The target was the acyl carrier protein from Cytophagales.

Target sequence: MKKQVIDILKEFGIPESAITDQTHFSRDLGMDSLDSVDLIMQLEREFGIRIPDEDYHKLTTVQDVLTYLEAEQAATA

Starting antibody Fv: VH: QVQLVQSGAEVKKPGSSVKVSCKASGGTFGDLSAHWVRQAPGQGLEWIGRISLMNGRTNYNQKFKGRATITADKSTSTAYMELSSLRSEDTAVYYCARLYVGDGISLFYWGQGTLVTVSS VL: QIQLTQSPSSLSASVGDRVTITCSASSSVDNVYWYQQKPGKAPKAWIYHTDNLASGVPSRFSGSGSGTDYTLTISSLQPEDFATYYCQQGAGSDTTFGGGTKVEIK

Here is the predicted structure of the unmutated complex.
């Protein structure tokens, strides 16, 4: 799971050296709302899930994404 | 240590174009976002636009849409800003600012600035 | 587009004074950056993520705030603090700068 998320971020163009659990997508990486939508779409494709618009605010850091994905996998298992 | 070195000063006539470059050196820097900002004599900072080095997407201050073009060459770690249809009010120092992320910090480094003078 | 209003636009103060500069956003933002610019020089990173001092910035400087209201404070003004200070919000497509605050030593 974490390796897949890191690979998505790297393919999105973010160097691995800039990626920590505490990395903020907006504050640290300069991502705006359109960049966030692109990231969310790639996460949905990779993990076979749907992230509803009301959940976008929960995904501000790398750790938030990992926590969200873990909760989604637990709910569908 | 990351250093941003910009191309030299330019004197231009109204109606022409200028292209300013900004090369990052120091090599360990994830180039996530490159911004262009200008400062007219005695004035504040004015954001022109940026390029995301993550996906190549550009965004511009609406004031400059249609006249500003920002590009980058990742292989040389160089960003460019071209401003067309120059007018005397475009006389300013043009700065690049690039986001550094690493070692628990996230902040912008600035180039030395490029003076562009537009006079008839 | 989020607009930043800095106050005051300029101020004159004595060495040793406590100086506070404000940056007000038209809608809520996550954090601000602060820059110091001396005449004829490029801006320098001064405070990032609202309250973190950039390397080499004296401890008499501090930043605070949240939502729409942010401040830069100099606890005891020194002669070398004469400069213009700018706030910035955003690091991506919606980046904006405040109008600047010029600090003069009386």
């Amino acid at each position: 799971m974490k390796k897949q998320v890191i690979d998505i971020l790297k393919e999105f163009g973010i160097p691995e050296s800039a990626i920590t659990d505490q990395t903020h997508f907006s504050r640290d990486l300069g991502m705006d709302s359109l960049d966030s939508v692109d990231l969310i779409m790639q996460l949905e494709r990779e993990f076979g899930i749907r992230i509803p618009d009301e959940d976008y605010h929960k995904l501000t850091t790398v750790q938030d994404v990992l926590t969200y994905l873990e909760a989604e996998q637990a709910a569908t298992a | 240590q990351v250093q941003l070195v910009q191309s030299g000063a330019e004197v231009k006539k109204p109606g022409s174009s200028v292209k300013v470059s900004c090369k990052a050196s120091g090599g360990t820097f994830g180039d996530l976002s490159a911004h262009w900002v200008r400062q007219a004599p005695g004035q504040g900072l004015e954001w022109i636009g940026r390029i995301s080095l993550m996906n190549g997407r550009t965004n511009y201050n609406q004031k400059f849409k249609g006249r500003a073009t920002i590009t980058a060459d990742k292989s040389t770690s160089t960003a460019y800003m071209e401003l067309s249809s120059l007018r005397s009010e475009d006389t300013a120092v043009y700065y690049c600012a690039r986001l550094y992320v690493g070692d628990g910090i996230s902040l912008f480094y600035w180039g030395q600035g490029t003076l562009v003078t537009v006079s008839s | 587009q989020i607009q930043l209003t800095q106050s005051p636009s300029s101020l004159s103060a004595s060495v040793g004074d406590r100086v506070t500069i404000t940056c007000s956003a038209s809608s809520s933002v996550d954090n601000v950056y602060w820059y110091q610019q001396k005449p004829g020089k490029a801006p320098k990173a001064w405070i990032y993520h609202t309250d973190n001092l950039a390397s080499g910035v004296p401890s008499r400087f501090s930043g605070s705030g949240s939502g729409t209201d942010y401040t830069l404070t100099i606890s005891s003004l020194q002669p070398e603090d004469f400069a213009t200070y700018y706030c910035q919000q955003g690091a991506g497509s919606d980046t904006t700068f405040g109008g600047g605050t010029k600090v003069e030593i009386k």

All structures and binding effects were predicted by computation, and none was measured experimentally.

Trial 1 combined H:p.Asn55Lys with H:p.Ser106Lys (H: heavy chain; L: light chain; no prefix, target; each numbered sequentially), and predicted affinity fell. In the parent, the best design so far, H:Asn55 in CDR-H2 hydrogen-bonded to Asp35, while H:Ser106 in CDR-H3 lay against Asp28 and hydrogen-bonded to its backbone. The variant could not be placed reliably. Lysine may have been too long despite its suitable charge, but the two effects were not separable.

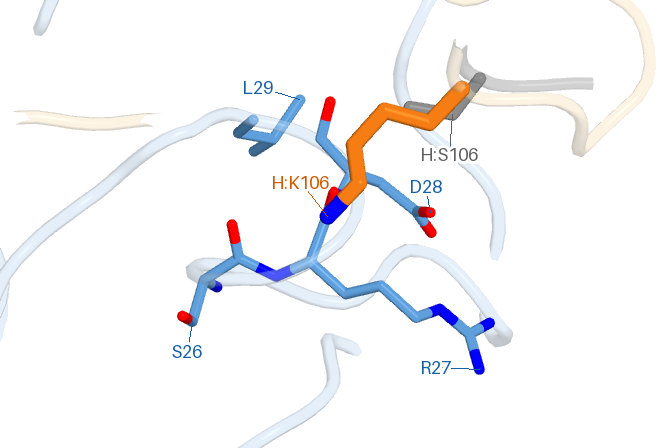
H:p.Ser106Lys overlaid on the parent's pose near Ser26 to Leu29, with the old side chain gray, the new one orange and target residues blue. Each close-up shows one of several predicted models, with close polar atoms joined by dashes; the discussion ignores those that don't recur across predictions.

In trial 2, H:p.Ser106Arg came out behind the parent in the prediction. No dependable binding geometry emerged. Serine's short hydroxyl side chain had reached the Asp28 backbone, and so close an approach probably left little room for arginine.

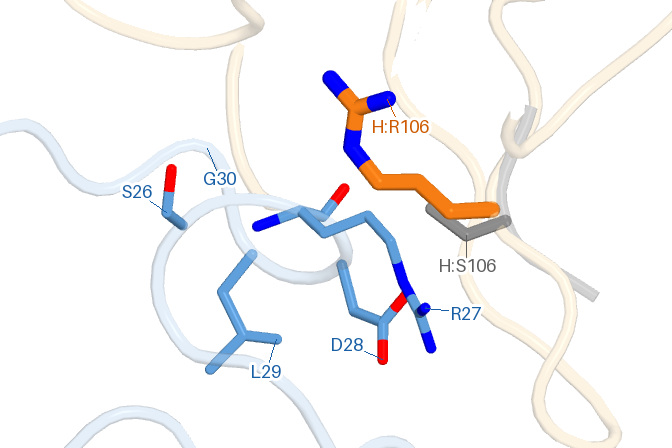
H:p.Ser106Arg overlaid on the parent's pose, with target Ser26 to Gly30.

Trial 3, H:p.Ser106Asp, was also expected to reduce affinity. Its contacts were uncertain, but aspartate cannot donate a hydrogen bond as serine does, and it would bring negative charge close to Asp28.

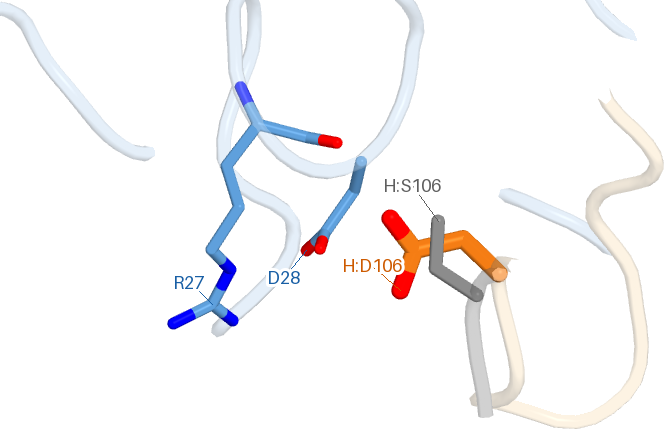
H:p.Ser106Asp beside target Arg27 and Asp28.

With H:p.Arg57Tyr in trial 4, predicted affinity fell. This CDR-H2 arginine had formed salt bridges with Asp35 and Asp38, which a neutral tyrosine cannot do. Lost charge pairing was the likely cause, although the variant's placement was unresolved.

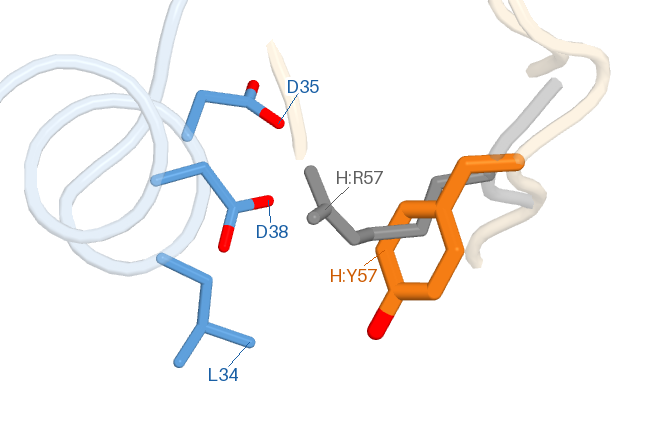
H:p.Arg57Tyr overlaid on the parent's pose, with target Leu34, Asp35 and Asp38.

Trial 5 introduced H:p.Gly30Ile in CDR-H1 and left predicted affinity essentially unchanged. Glycine had made no consistent contact, whereas isoleucine rested against Pro15 and Ala18. The added nonpolar contact brought no evident benefit, and the substitution was not kept.

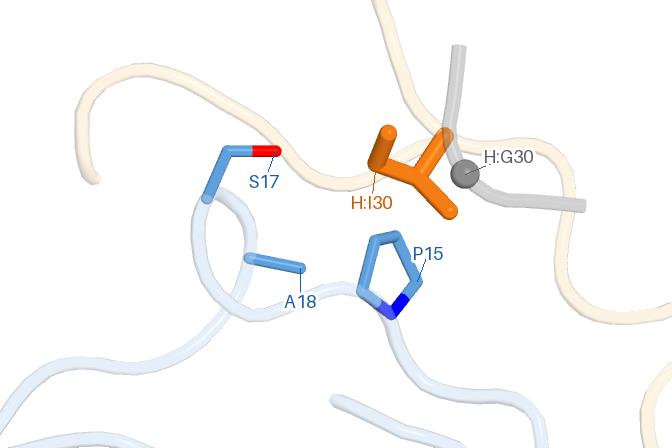
H:p.Gly30Ile with target Pro15, Ser17 and Ala18.

Trial 6 paired L:p.Ala91Phe with L:p.Gly92Lys in CDR-L3 and came out behind in the prediction. L:Ala91 had only grazed Ser26, Arg27 and Gly30, and L:Gly92 had grazed Gly30. Two large side chains may have crowded this approach, but the modelled complex was unreliable and neither substitution was tested alone.

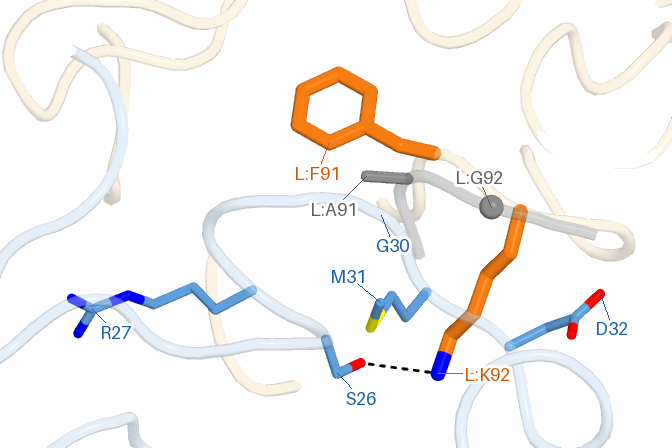
L:p.Ala91Phe and L:p.Gly92Lys with target Ser26, Arg27 and Gly30 to Asp32.

In trial 7, H:p.Met54Gly together with L:p.Asp30Asn was expected to reduce affinity. H:Met54 in CDR-H2 had covered a hydrophobic patch of Phe12, Ile14 and Met31, while L:Asp30 in CDR-L1 had only brushed Ser26. The variant's contacts could not be established. Removal of the methionine side chain seemed the likelier cause, though it was not isolated.

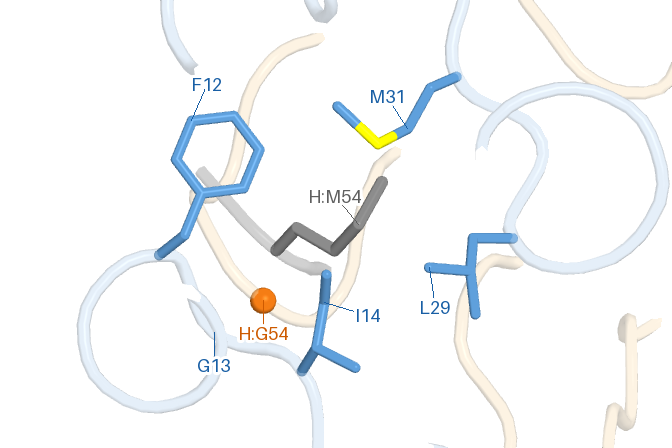
H:p.Met54Gly overlaid on the parent's pose, with target Phe12 to Ile14, Leu29 and Met31.

Trial 8 combined L:p.Asn31Phe with L:p.Ala91Pro, and predicted affinity rose sharply. L:Phe31 in CDR-L1 lay against Arg27, as asparagine had, and L:Pro91 settled against Gly30 in place of alanine's glancing contacts. An aromatic face can pair favorably with arginine, and proline may have stiffened CDR-L3, but credit could not be divided. The gain came despite losing the H:Arg57 salt bridge to Asp38 and the hydrogen bonds from L:Tyr33 to the Arg27 backbone and from L:His49 to Asp28. This variant became the parent.

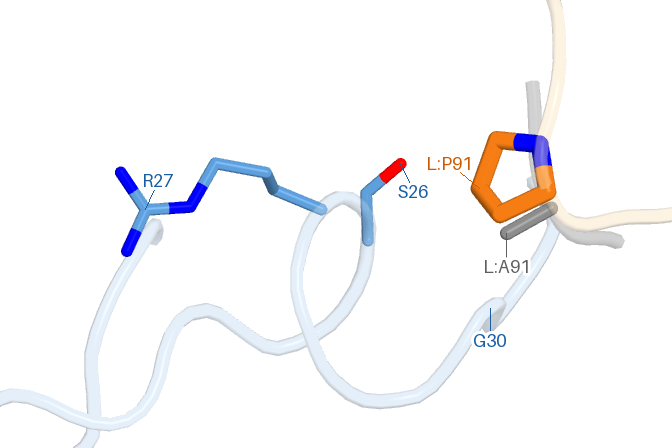
L:p.Ala91Pro with target Ser26, Arg27 and Gly30.

In trial 9, H:p.Ser106His came out far behind the new parent in the prediction. No trustworthy arrangement replaced serine's contacts with Asp28. Basic, acidic and aromatic replacements had now all fared poorly, suggesting that small size and the backbone hydrogen bond mattered more here than charge.

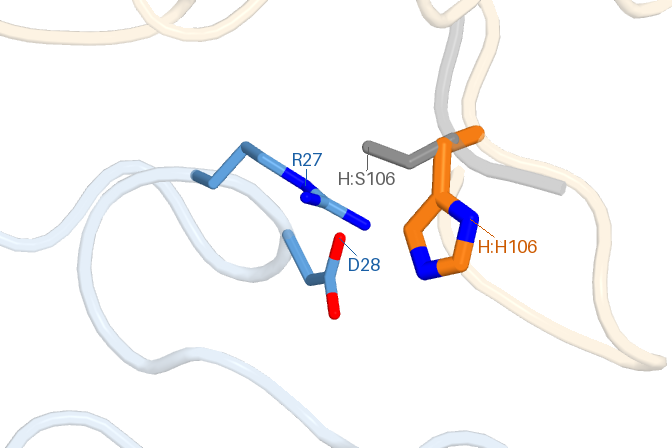
H:p.Ser106His beside target Arg27 and Asp28.

Trial 10, H:p.Phe29Ser in CDR-H1, was about level with the parent in the prediction. Phenylalanine had lacked a stable target contact. Serine hydrogen-bonded to Ser17, and H:Met54 gained contact with Gly13. The new bond may have done little more than replace bonds to water, and the parent was retained.

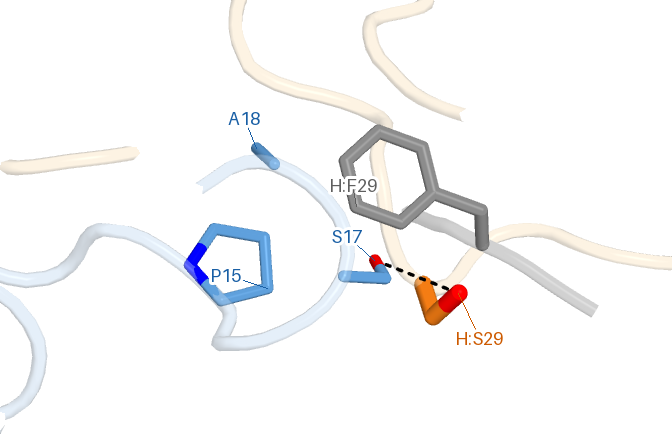
H:p.Phe29Ser with target Pro15, Ser17 and Ala18.

When trial 11 joined H:p.Phe29Leu to H:p.Val101Pro, predicted affinity fell steeply. H:Val101 in CDR-H3 had made nonpolar contacts with Ala18 and Leu29, and the variant had no well-defined binding mode. Because H:Phe29 had tolerated replacement by serine, distortion of CDR-H3 by proline was the more plausible cause, though unproven.

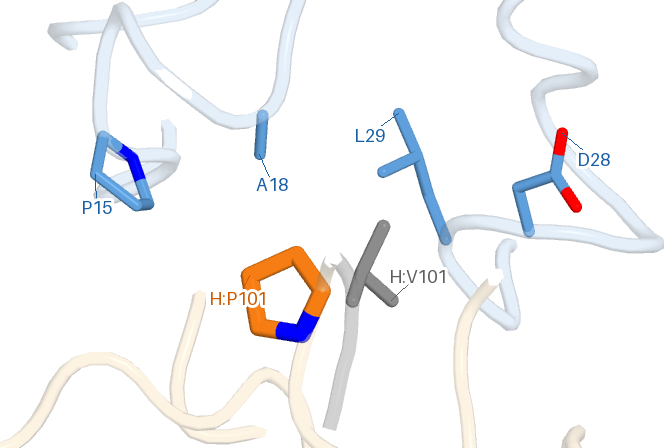
H:p.Val101Pro with target Pro15, Ala18, Asp28 and Leu29.

Trial 12, L:p.Phe31Tyr, was expected to reduce affinity greatly. Tyrosine kept the Arg27 contact and added a hydrogen bond to the Ser26 backbone. Elsewhere, H:Met54 gained contact with Phe12 and L:His49 with Asp28, but H:Arg57 lost a salt bridge to Asp32. Accommodating the hydroxyl may have shifted the interface at that pair's expense, although the contacts did not clearly account for so large a decline.

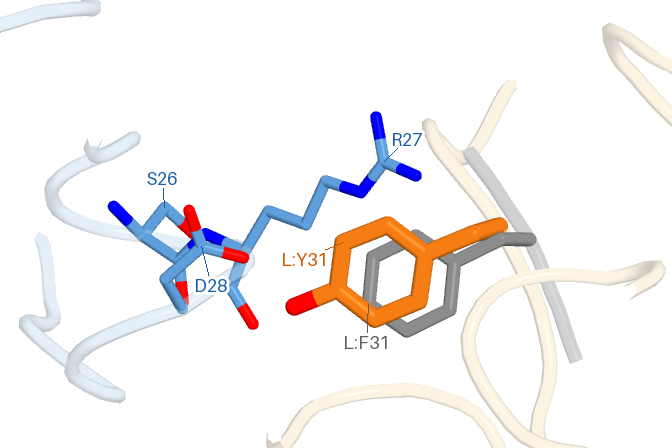
L:p.Phe31Tyr with target Ser26, Arg27 and Asp28.

Trial 13 combined H:p.Met54Tyr with L:p.His49Asp and came out far behind in the prediction. In the parent, H:Met54 touched Ile14 and Met31, and L:His49 in CDR-L2 lay against Arg27, hydrogen-bonding to its backbone and side chain. Both the hydrophobic patch and the Arg27 site were therefore at stake, and with the variant's orientation uncertain, the loss could not be apportioned.

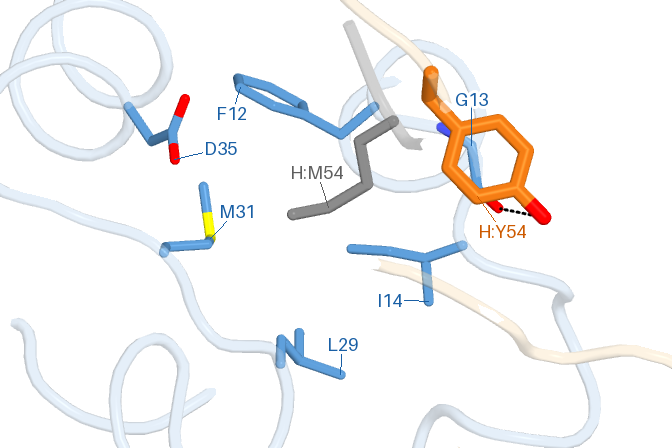
H:p.Met54Tyr with target Phe12 to Ile14, Leu29, Met31 and Asp35.

With L:p.Phe31Leu in trial 14, predicted affinity fell. Leucine still met Arg27, and contacts appeared between L:Asp30 and Arg27 and between H:Met54 and Gly13. No lost contact explained the result, but a flat aromatic ring may have suited the arginine's guanidinium group better than a branched aliphatic chain.

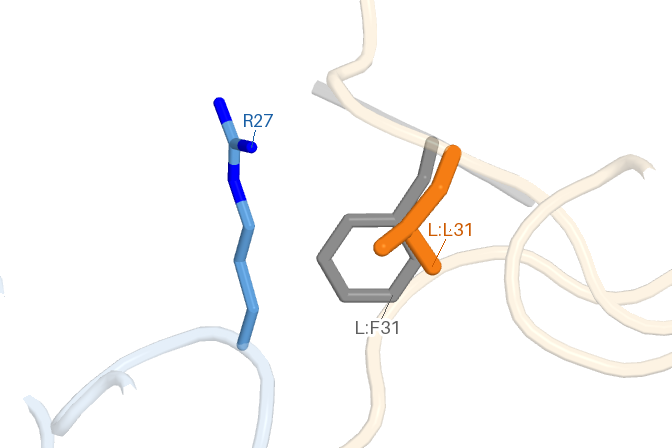
L:p.Phe31Leu beside target Arg27.

Trial 15 tested L:p.His49Asp alone, and predicted affinity fell sharply. Aspartate stayed against Arg27 and formed a salt bridge with it, while H:Met54 gained contact with Phe12. However, histidine's hydrogen bond to the Arg27 backbone was gone. The salt bridge may not have repaid that loss and the cost of burying a carboxylate near Asp28. This substitution could have sufficed for the decline in trial 13, leaving the effect of H:p.Met54Tyr unknown.

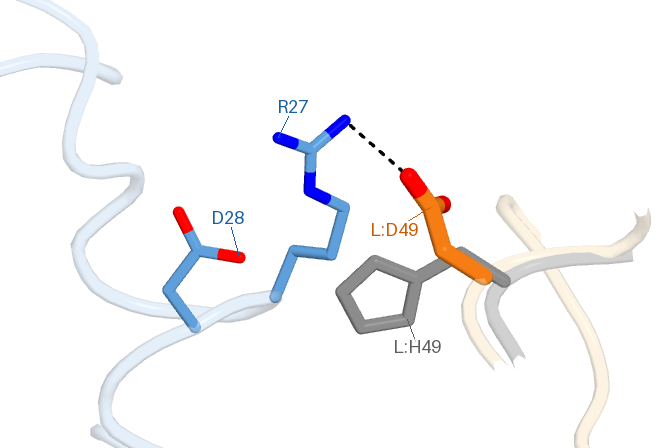
L:p.His49Asp with target Arg27 and Asp28.

In trial 16, H:p.Ser52Met in CDR-H2 was expected to enhance affinity. Serine had made no persistent contact, whereas methionine reached Gly30 and Met31, probably filling unused space beside that target loop. H:Arg50 also gained a hydrogen bond to the Gly30 backbone and a salt bridge to Asp35, and H:Met54 exchanged contact with Ile14 for Phe12. The substitution was carried forward.

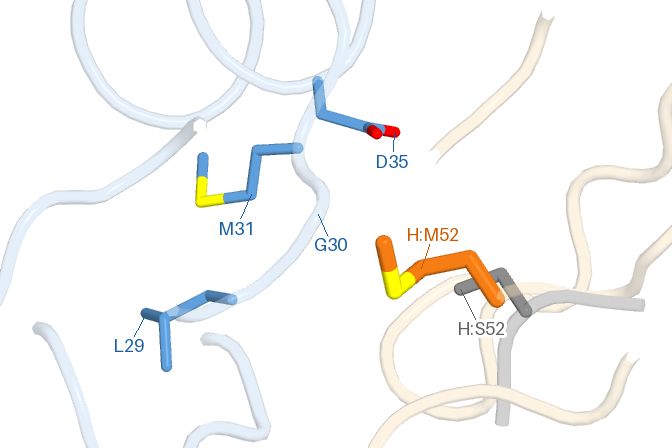
H:p.Ser52Met with target Leu29, Gly30, Met31 and Asp35.

Trial 17, H:p.Leu32Ile in CDR-H1, came out ahead in the prediction and was kept. Both isomers lay against Pro15 and Leu29, and H:Met54 regained contact with Ile14. Branching closer to the backbone may have improved the fit of this hydrophobic cluster, though the residue's own contacts did not distinguish the two.

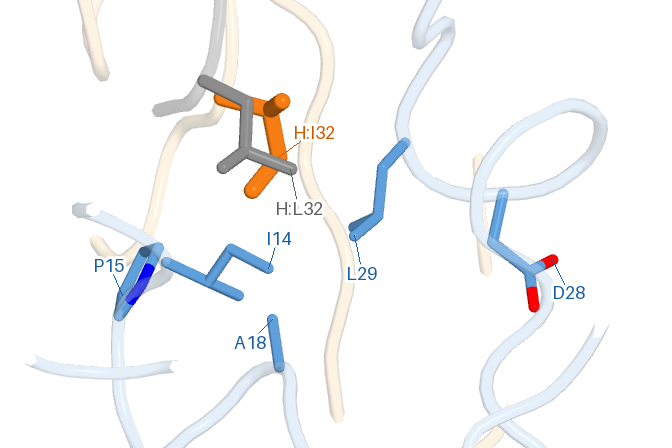
H:p.Leu32Ile with target Ile14, Pro15, Ala18, Asp28 and Leu29.

The best design overall carried H:p.Leu32Ile, H:p.Ser52Met, L:p.Asn31Phe and L:p.Ala91Pro. It came out far ahead of the starting Fv in the prediction, with a confidently modelled interface.

Final sequence: VH: QVQLVQSGAEVKKPGSSVKVSCKASGGTFGDISAHWVRQAPGQGLEWIGRIMLMNGRTNYNQKFKGRATITADKSTSTAYMELSSLRSEDTAVYYCARLYVGDGISLFYWGQGTLVTVSS VL: QIQLTQSPSSLSASVGDRVTITCSASSSVDFVYWYQQKPGKAPKAWIYHTDNLASGVPSRFSGSGSGTDYTLTISSLQPEDFATYYCQQGPGSDTTFGGGTKVEIK

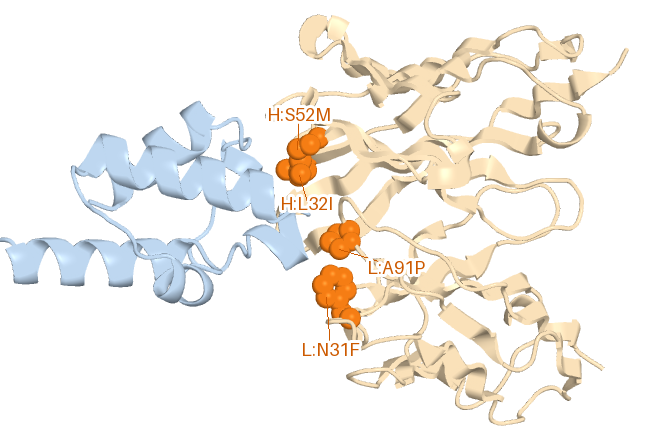
The final complex, with the target pale blue, the binder pale orange and side chains that differ from the start as orange spheres.

Taken together, the predictions favored nonpolar side chains over the target's hydrophobic surface: H:Ile32 at Pro15 and Leu29, H:Met52 at Met31, H:Met54 across Phe12 to Ile14 and Met31, H:Leu99 at Leu29, and H:Val101 at Ala18 and Leu29. The adjoining acidic residues were matched by basic and polar groups, with H:Arg50 paired to Asp32, H:Arg57 to Asp32 and Asp35, and H:Asn55 hydrogen-bonded to Asp35. From Arg27 to Gly30, the favored arrangement placed a plain aromatic ring, L:Phe31, against Arg27, with L:His49 bonded to the Arg27 backbone, the small H:Ser106 bonded to the Asp28 backbone, and the compact L:Pro91 against Gly30.

The predictions disfavored larger or charged residues in place of H:Ser106, tyrosine for H:Arg57, tyrosine or leucine for L:Phe31, and aspartate for L:His49. Glycine for H:Met54, proline for H:Val101 and bulky residues at L:91 and L:92 also appeared unfavorable, though only in paired substitutions. Extra contacts from H:29 and H:30 made little difference, and a new hydrogen bond or salt bridge was not in itself enough to raise predicted affinity.